Designing a nanobody against a putative pre-16S rRNA nuclease

The target is a putative pre-16S rRNA nuclease from unclassified Candidatus Saccharibacteria, possibly a single domain of that protein.

Target sequence: MDAKQLLGLDVGLARTGVARASAVARQAEPLMTIETSKALGTLAELIEKQSIGIIVVGLPRNLQGEDTDQTRWVRKWVKEAKAAVEVPFYWQDEALTTVIARAGAVAHKKPRDVDALAAAIILQDFLDTPEAERVIC

Starting nanobody, numbered sequentially along the chain: QVQLVESGGGLVQAGGTLKLSCAASGSISSIYAMAWYRQAPGKQRELVASITSGDVTKYADSVKGRFTISKDNAENTLYLRMNSLKPEDTAVYYCKALILSSSGYRFYWGQGTQVTVSS

Folding the sequences together gives this model.
């Protein structure tokens, strides 16, 4: 069903940024920032209430495209999330995207707003990525 | 409609210097970050250097000390000064930018400019 919505996640140790996009409008918007410790419960509620069909998670590799400790932590978090909710998860592997975008955005925004904005940027880049290049978690 | 156009590529001898430019045009509200990528024949596209709107720069290890990224905010233009060029630097160089426009925040790519370093 093409009417389902997508969530984009920028998962950090303390906070997780959340963005949403309609499959029809295909434009990502910041939604909220939540405590990462509570993210799975909030995600389950959003999936049900907003008919979420796809979750996109930023993969925070270094500039050389290599996994870091943060990358490995996020992969573990996603493994737990996939066990808790039943929608497909996709990676958006962006060496430039989240870190640099947040550094630029922080100059003009409150910290909470920056996390949700980073998630929106991740989700929009996913939407702009050809389907053949998308990576399932 | 936002567009990125690279220029300044060409053929140069090893040890030489080139300066690449990337001009951003269209309905641009803000440019938050810009970067240079390159793709050599038979290899994956790789990040070379990046710069944020706050002038925070980062470089791939293979180019650190030889390449300098900079920008001109008034002209919405990104530069890459490449010194001490090596045959291994031969690639198509692409510009990528995170730009706020009427369509929101998005990444845009240029079409690329060829750099060829002869031995």
């Amino acid at each position: 069903m093409d009417a389902k919505q997508l969530l984009g996640l920028d998962v950090g140790l303390a906070r997780t940024g959340v963005a949403r996009a309609s499959a029809v409008a295909r434009q990502a918007e910041p939604l909220m920032t939540i405590e990462t410790s509570k993210a799975l419960g909030t995600l389950a509620e959003l999936i049900e209430k907003q008919s979420i069909g796809i979750i996109v998670v930023g993969l925070p590799r270094n500039l050389q495209g290599e996994d870091t400790d943060q990358t490995r932590w996020v992969r573990k978090w996603v493994k737990e999330a996939k066990a808790a909710v039943e929608v497909p998860f996709y990676w958006q592997d962006e060496a430039l995207t989240t870190v640099i975008a947040r550094a630029g955005a922080v100059a003009h925004k409150k910290p909470r707003d920056v996390d949700a904005l980073a998630a929106a940027i991740i989700l929009q880049d996913f939407l702009d990525t050809p389907e053949a290049e998308r990576v399932i978690c | 409609q936002v567009q990125l156009v690279e220029s300044g590529g060409g053929l140069v001898q090893a040890g030489g210097t080139l300066k690449l430019s990337c001009a951003a045009s269209g309905s641009i509200s803000s440019i938050y970050a810009m970067a240079w990528y390159r793709q050599a024949p038979g290899k994956q596209r790789e990040l070379v250097a990046s710069i944020t709107s706050g002038d925070v720069t980062k470089y791939a290890d293979s180019v650190k000390g030889r390449f300098t990224i900079s920008k001109d905010n008034a002209e919405n233009t990104l530069y890459l000064r490449m010194n001490s060029l090596k045959p291994e630097d031969t690639a198509v160089y692409y510009c990528k930018a995170l730009i706020l426009s009427s369509s929101g925040y998005r990444f845009y790519w240029g079409q690329g400019t060829q750099v060829t370093v002869s031995s």

Every structure and outcome here is a computed view of the interface, and none comes from a laboratory measurement.

Step 1. The binder receives arginine in place of Ser30 in CDR1 and phenylalanine in place of Lys58 in CDR2. Predicted affinity is higher. Lys58 lay against Leu63 in a target loop; the ring keeps that contact and extends to Gln64, which also forms hydrogen bonds with the backbone of binder Tyr59 and Asp61. Binder Arg45 gains a salt bridge to target Glu133, while Arg30 finds no lasting partner. The credit cannot be divided, and both substitutions enter the working design.

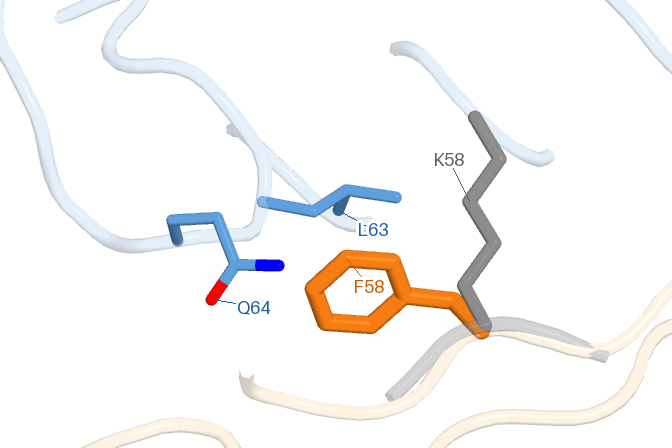
Phenylalanine in place of Lys58 near target Leu63 and Gln64, with the old binder laid onto the new pose (old side chain gray, new one orange, target residues blue). Only one of the repeated predictions is pictured each time, with dashes for its possible hydrogen bonds; the text counts only contacts that most of the models share.

Step 2. Lysine goes in place of both Tyr59 in CDR2 and Arg106 in CDR3. The pair is predicted to diminish binding greatly and is dropped. Tyr59 bonded to target Gln64 through its backbone, and Arg106 lay along target Gln124 while forming a salt bridge with Asp128. Lysine keeps arginine's charge but lacks its flat, hydrogen-bonding guanidinium group. That may matter, but the variant cannot be placed reliably on the target, and either substitution could be responsible.

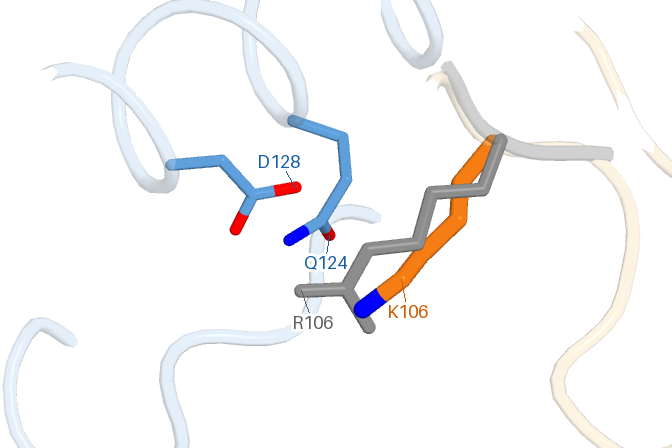
Lysine in place of Arg106, with target Gln124 and Asp128.

Step 3. With lysine in place of Phe58 and threonine in place of Ser101 in CDR3, the binder is predicted to bind far worse. Phe58 covered target Leu63 and Gln64, whereas Ser101 had no regular contact. No dependable model of the complex emerges, so the contacts cannot show which substitution does the harm. The working design stands.

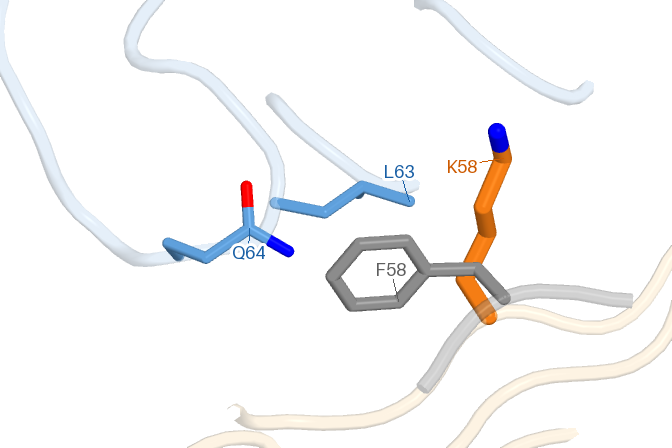
Lysine in place of Phe58, with target Leu63 and Gln64.

Step 4. Glutamine in place of Phe58 is combined with valine in place of Tyr105 in CDR3. Predicted affinity is lower, and neither is kept. Two aromatic rings go at once, one from target Leu63 and Gln64, the other from the nonpolar target residues Val106, Leu117 and Ile121. Less nonpolar surface may be buried as a result, although the variant's position is too uncertain to confirm this.

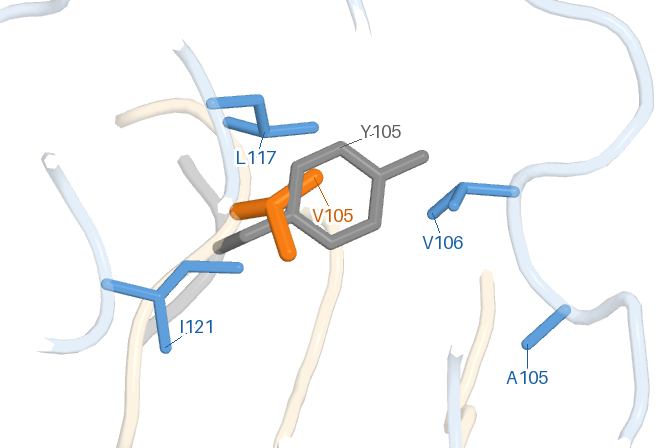
Valine in place of Tyr105, with target Ala105, Val106, Leu117 and Ile121.

Step 5. Isoleucine in place of Leu98, in CDR3, is predicted to boost binding. The leucine touched target Ile100 and Ile121; its isomer, branched closer to the backbone, sits against Leu96 and Ile100, neighbors on one helical face. Binder Ser103, Tyr105 and Phe107 gain contacts with target Gln27, Ile100 and Gln124 respectively, while binder Tyr32, Ala33 and Leu47 lose some. The new shape seems to let CDR3 settle more favorably, and Ile98 is carried forward.

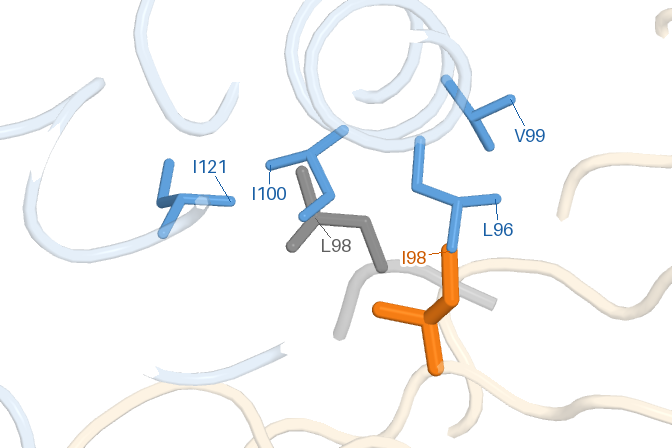
Isoleucine in place of Leu98, with target Leu96, Val99, Ile100 and Ile121.

Step 6. Threonine in place of Ser50 in CDR2, together with phenylalanine in place of Ser103 in CDR3, is predicted to be tolerated, with little change in binding. Thr50 reaches target Leu96, which the serine did not consistently do. Ser103 both touched and hydrogen-bonded to target Gln27, and Phe103 retains a bond through its backbone. Small gains and losses may cancel, and the working design stays as it is.

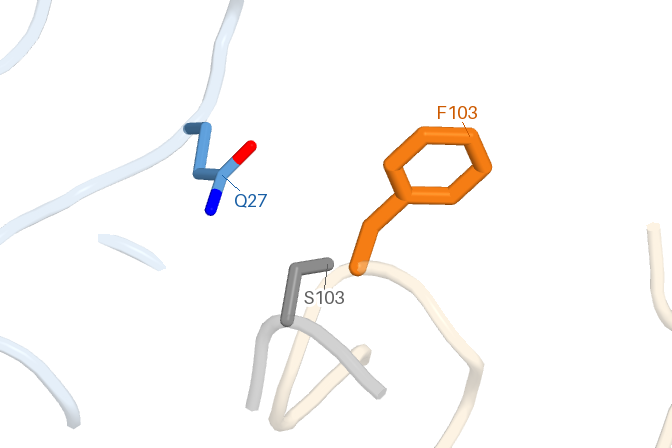
Phenylalanine in place of Ser103, beside target Gln27.

Step 7. The substitutions are asparagine in place of Ser103 and threonine in place of Arg106. This binder is predicted to bind worse and is set aside. Ser103 hydrogen-bonded to target Gln27, and Arg106 to both Gln27 and Gln124. Asn103 only grazes Gln27, and the short Thr106 scarcely reaches Gln124 and Asp128. Binder Asp61 also loses its bond to target Gln64. Thinner hydrogen bonding probably outweighs a new contact between binder Leu47 and target Ala95.

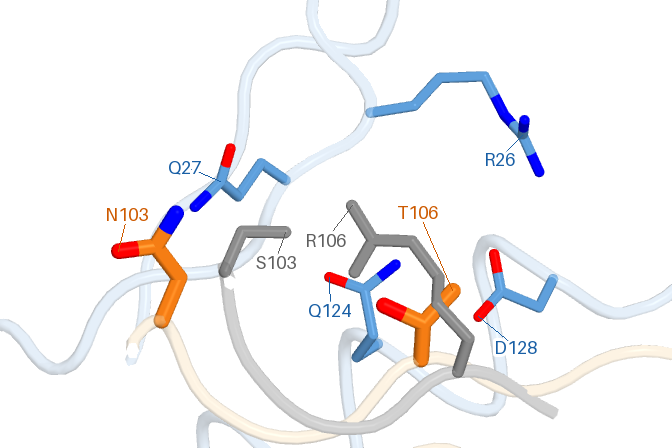
Threonine in place of Arg106 and asparagine in place of Ser103, with target Arg26, Gln27, Gln124 and Asp128.

Step 8. Asparagine in place of Tyr105 is tried alone. Predicted affinity is much lower, so the tyrosine stays. Its ring rested on target Ile100, Ala105 and Ile121, whereas the small polar amide merely brushes Gln124. Binder Ser103 and Arg106 loosen against target Gln27 and Gln124, and the bond from binder Asp61 to target Gln64 disappears. In this design, the ring appears to cover a nonpolar patch and steady the neighboring residues.

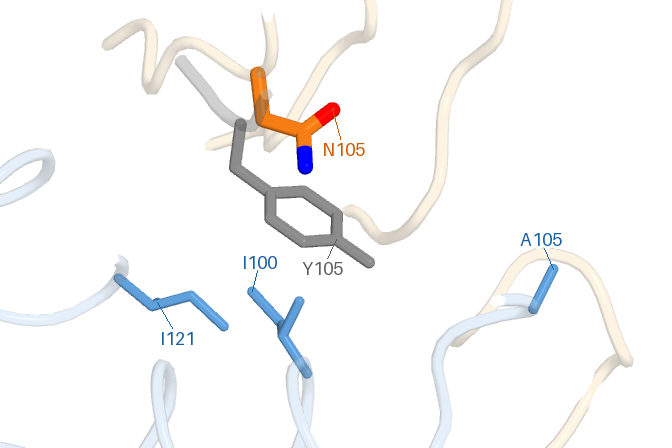
Asparagine in place of Tyr105, with target Ile100, Ala105 and Ile121.

Step 9. Arginine in place of Lys96, at the base of CDR3, is predicted to be highly damaging and is not adopted. The lysine does two jobs, laying its hydrocarbon stem against target Leu96 and pairing its charged tip with target Asp125. Arginine preserves the charge, yet the model finds no convincing way to seat this variant. Its bulkier head may not fit the space that lysine occupies.

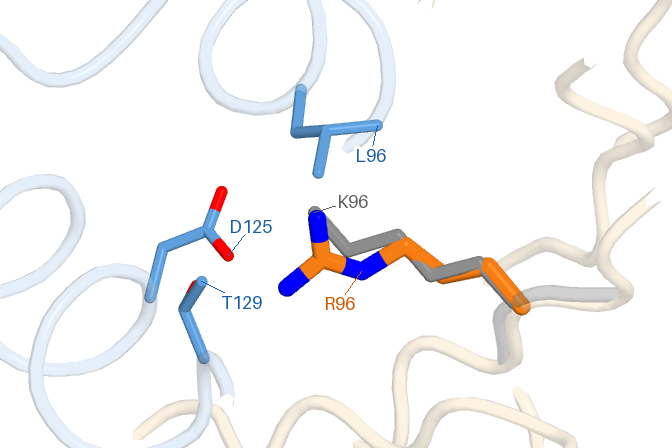
Arginine in place of Lys96 near target Leu96, Asp125 and Thr129, with the variant laid onto the earlier design's pose.

Step 10. Phenylalanine goes in place of both Ile98 and Leu100 in CDR3. The pair is predicted to be advantageous and joins the working design. Where Ile98 touched target Leu96 and Ile100, Phe98 spans Ile100 and Val106, a suitably nonpolar setting for a ring. Binder position 100 has no persistent contact before or after. Binder Tyr105 leaves target Ile100 and bonds through its backbone to Gln27, while binder Arg106 trades packing against target Gln124 for a bond to the backbone of Arg26. Phe98 is the more visible contributor, but its effect is not isolated.

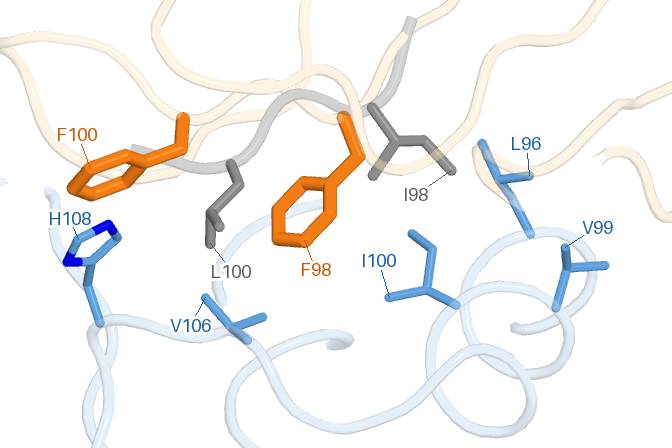
Phenylalanine in place of Ile98 and Leu100, with target Leu96, Val99, Ile100, Val106 and His108.

Step 11. Lysine in place of Phe58, now on its own, leaves predicted affinity about the same. The lysine still lies against target Leu63 but gives up Gln64, as does the backbone of binder Asp61, while binder Leu47 picks up target Ala95. A long aliphatic stem apparently serves about as well as a ring here. The loss in step 3 may therefore reflect Thr101 or the earlier CDR3. Phe58 is retained.

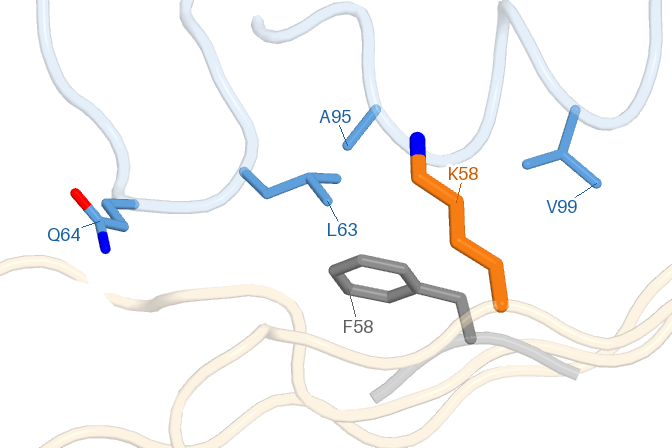
Lysine in place of Phe58, with target Leu63, Gln64, Ala95 and Val99.

Step 12. The binder takes tyrosine in place of Phe100 and histidine in place of Phe107, both in CDR3. It is predicted to bind much worse, and both are discarded. Phe100 had no regular partner, but Phe107 nestled among target Leu96, Ile100, Ile121, Gln124, Asp125 and Asp128, with a backbone hydrogen bond to Asp128. A smaller, more polar ring would plausibly suit that site poorly, though without a trustworthy structure Tyr100 cannot be cleared.

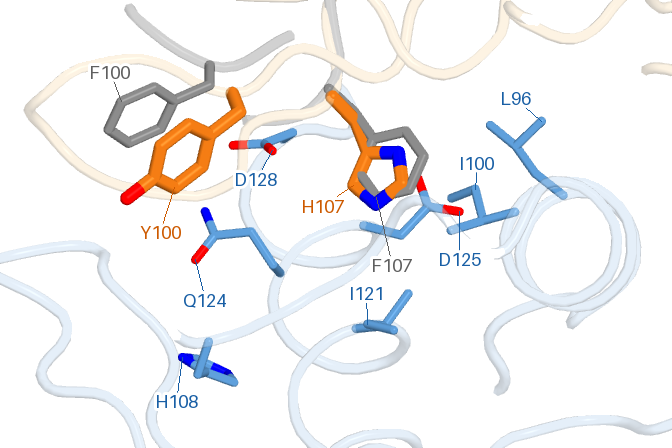
Histidine in place of Phe107 and tyrosine in place of Phe100, with target residues including Leu96, Ile100, Ile121 and Asp128.

Step 13. Alanine in place of Ser50 accompanies asparagine in place of Tyr105. Together they are predicted to boost binding, and both are kept. Ala50, like the serine, only skims target Leu96. Asn105 gives up the tyrosine's contact with target Val106 but preserves the backbone bond to Gln27, and binder Phe58 and Asp61 lose interactions with target Gln64. These contacts do not explain the gain. They do suggest why the penalty of step 8 is absent: the tyrosine had already left target Ile100 and Ile121, so its ring had less to do.

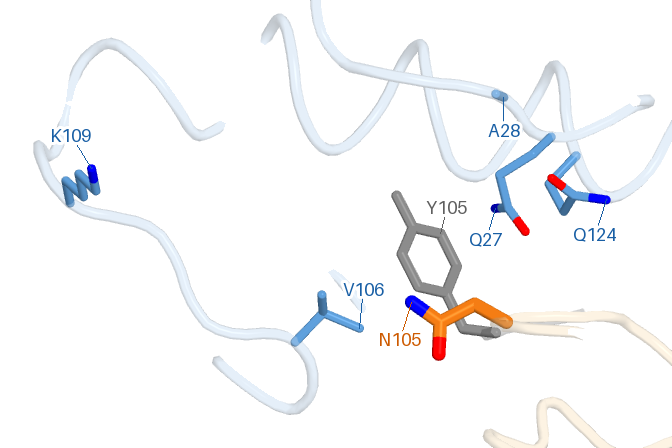
Asparagine in place of Tyr105, with target Gln27, Ala28, Val106, Lys109 and Gln124.

Step 14. With asparagine in place of Thr52 in CDR2, predicted affinity is essentially unchanged. The threonine lay at the edge of contact with target Val99 and Ala103. Asparagine fits against both and hydrogen-bonds to the Val99 backbone, and binder Asp61 regains its backbone bond to target Gln64. The cost of removing water from the amide may offset these additions. Thr52 remains.

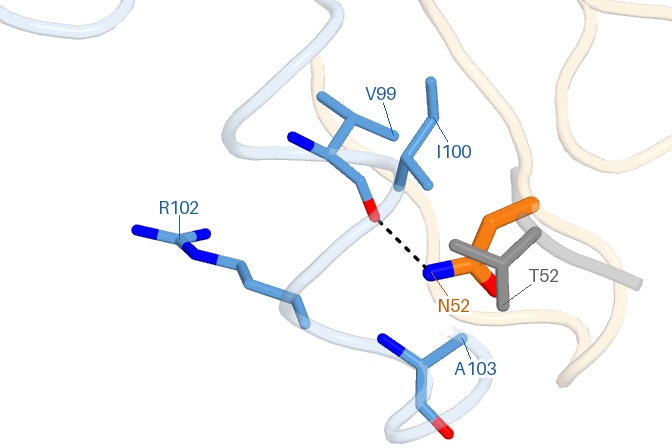
Asparagine in place of Thr52, with target Val99, Ile100, Arg102 and Ala103.

Step 15. Tyrosine in place of Phe107 is predicted to diminish binding sharply, and the phenylalanine stays. Its ring lay between target Ile100 and the helix bearing Ile121, Gln124, Asp125 and Asp128. Adding just a hydroxyl leaves the model without a credible complex. Taken with the histidine variant, this suggests a close-fitting site that disfavors polar atoms on the ring.

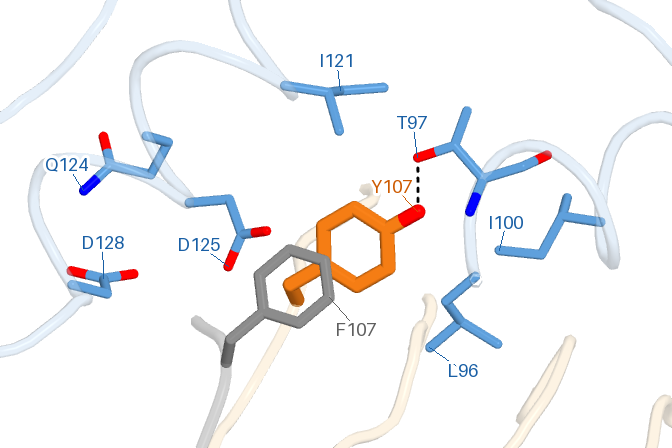
Tyrosine in place of Phe107, with target Leu96, Thr97, Ile100, Ile121, Gln124, Asp125 and Asp128.

Step 16. Alanine in place of Tyr32 is paired with phenylalanine in place of Ala35, both in CDR1. Predicted affinity is lower, and the pair is rejected. Ala32 abandons the tyrosine's contacts with target Ala105 and Val106. Phe35 touches target Ile100 as well as Leu96, and binder Phe58 also reaches Leu96, but binder Lys96 loses its contact there. Either the missing tyrosine or crowding around target Leu96 could account for the decline.

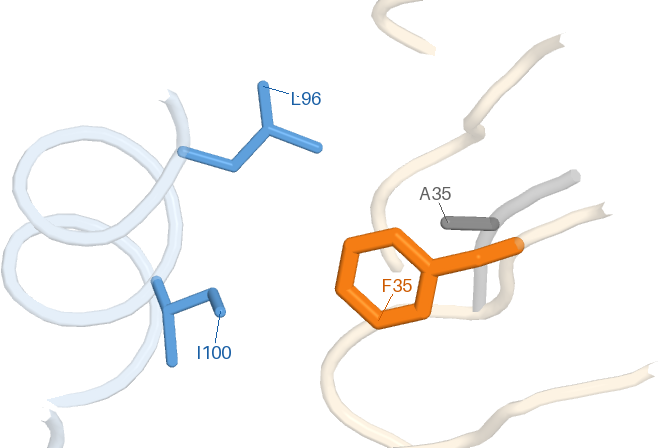
Phenylalanine in place of Ala35, with target Leu96 and Ile100.

The best design overall is that of step 13, which carries Arg30, Ala50, Phe58, Phe98, Phe100 and Asn105. It is predicted to bind far better than the starting nanobody, with moderate confidence in the modelled interface.

Final sequence: QVQLVESGGGLVQAGGTLKLSCAASGSISRIYAMAWYRQAPGKQRELVAAITSGDVTFYADSVKGRFTISKDNAENTLYLRMNSLKPEDTAVYYCKAFIFSSSGNRFYWGQGTQVTVSS

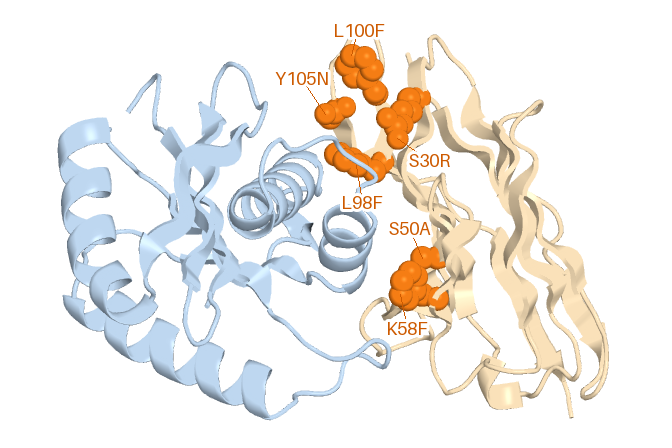
The whole final complex, with the target pale blue, the binder pale orange and the side chains that differ from the start as orange spheres.

Against this target, the predictions favor nonpolar cover for Leu96, Ile100, Val106 and Ile121, with positive charges placed beside the nearby aspartates. CDR3 supplies most of this. Binder position 107 prefers phenylalanine, and position 96 prefers a slender lysine that lies along target Leu96 and pairs with Asp125. Position 98 suits a hydrophobic side chain, most favorably phenylalanine in the company of Phe100. Arginine at binder position 106 reaches target Asp128 and the Arg26 backbone, and both variants that replace it, each alongside another substitution, fare worse.

Around this core, the predictions support keeping binder Tyr32 against target Ala105 and Val106, and a small Ala35 against Leu96. Binder position 58 accepts a ring or a long aliphatic stem beside target Leu63. Position 105 depends on context, needing its ring while it covers target Ile100 and Ile121, but accepting asparagine, alongside Ala50, once its backbone bonds to target Gln27. The main things to avoid are a polar ring at binder position 107 and arginine at position 96, two seemingly conservative changes with large predicted costs.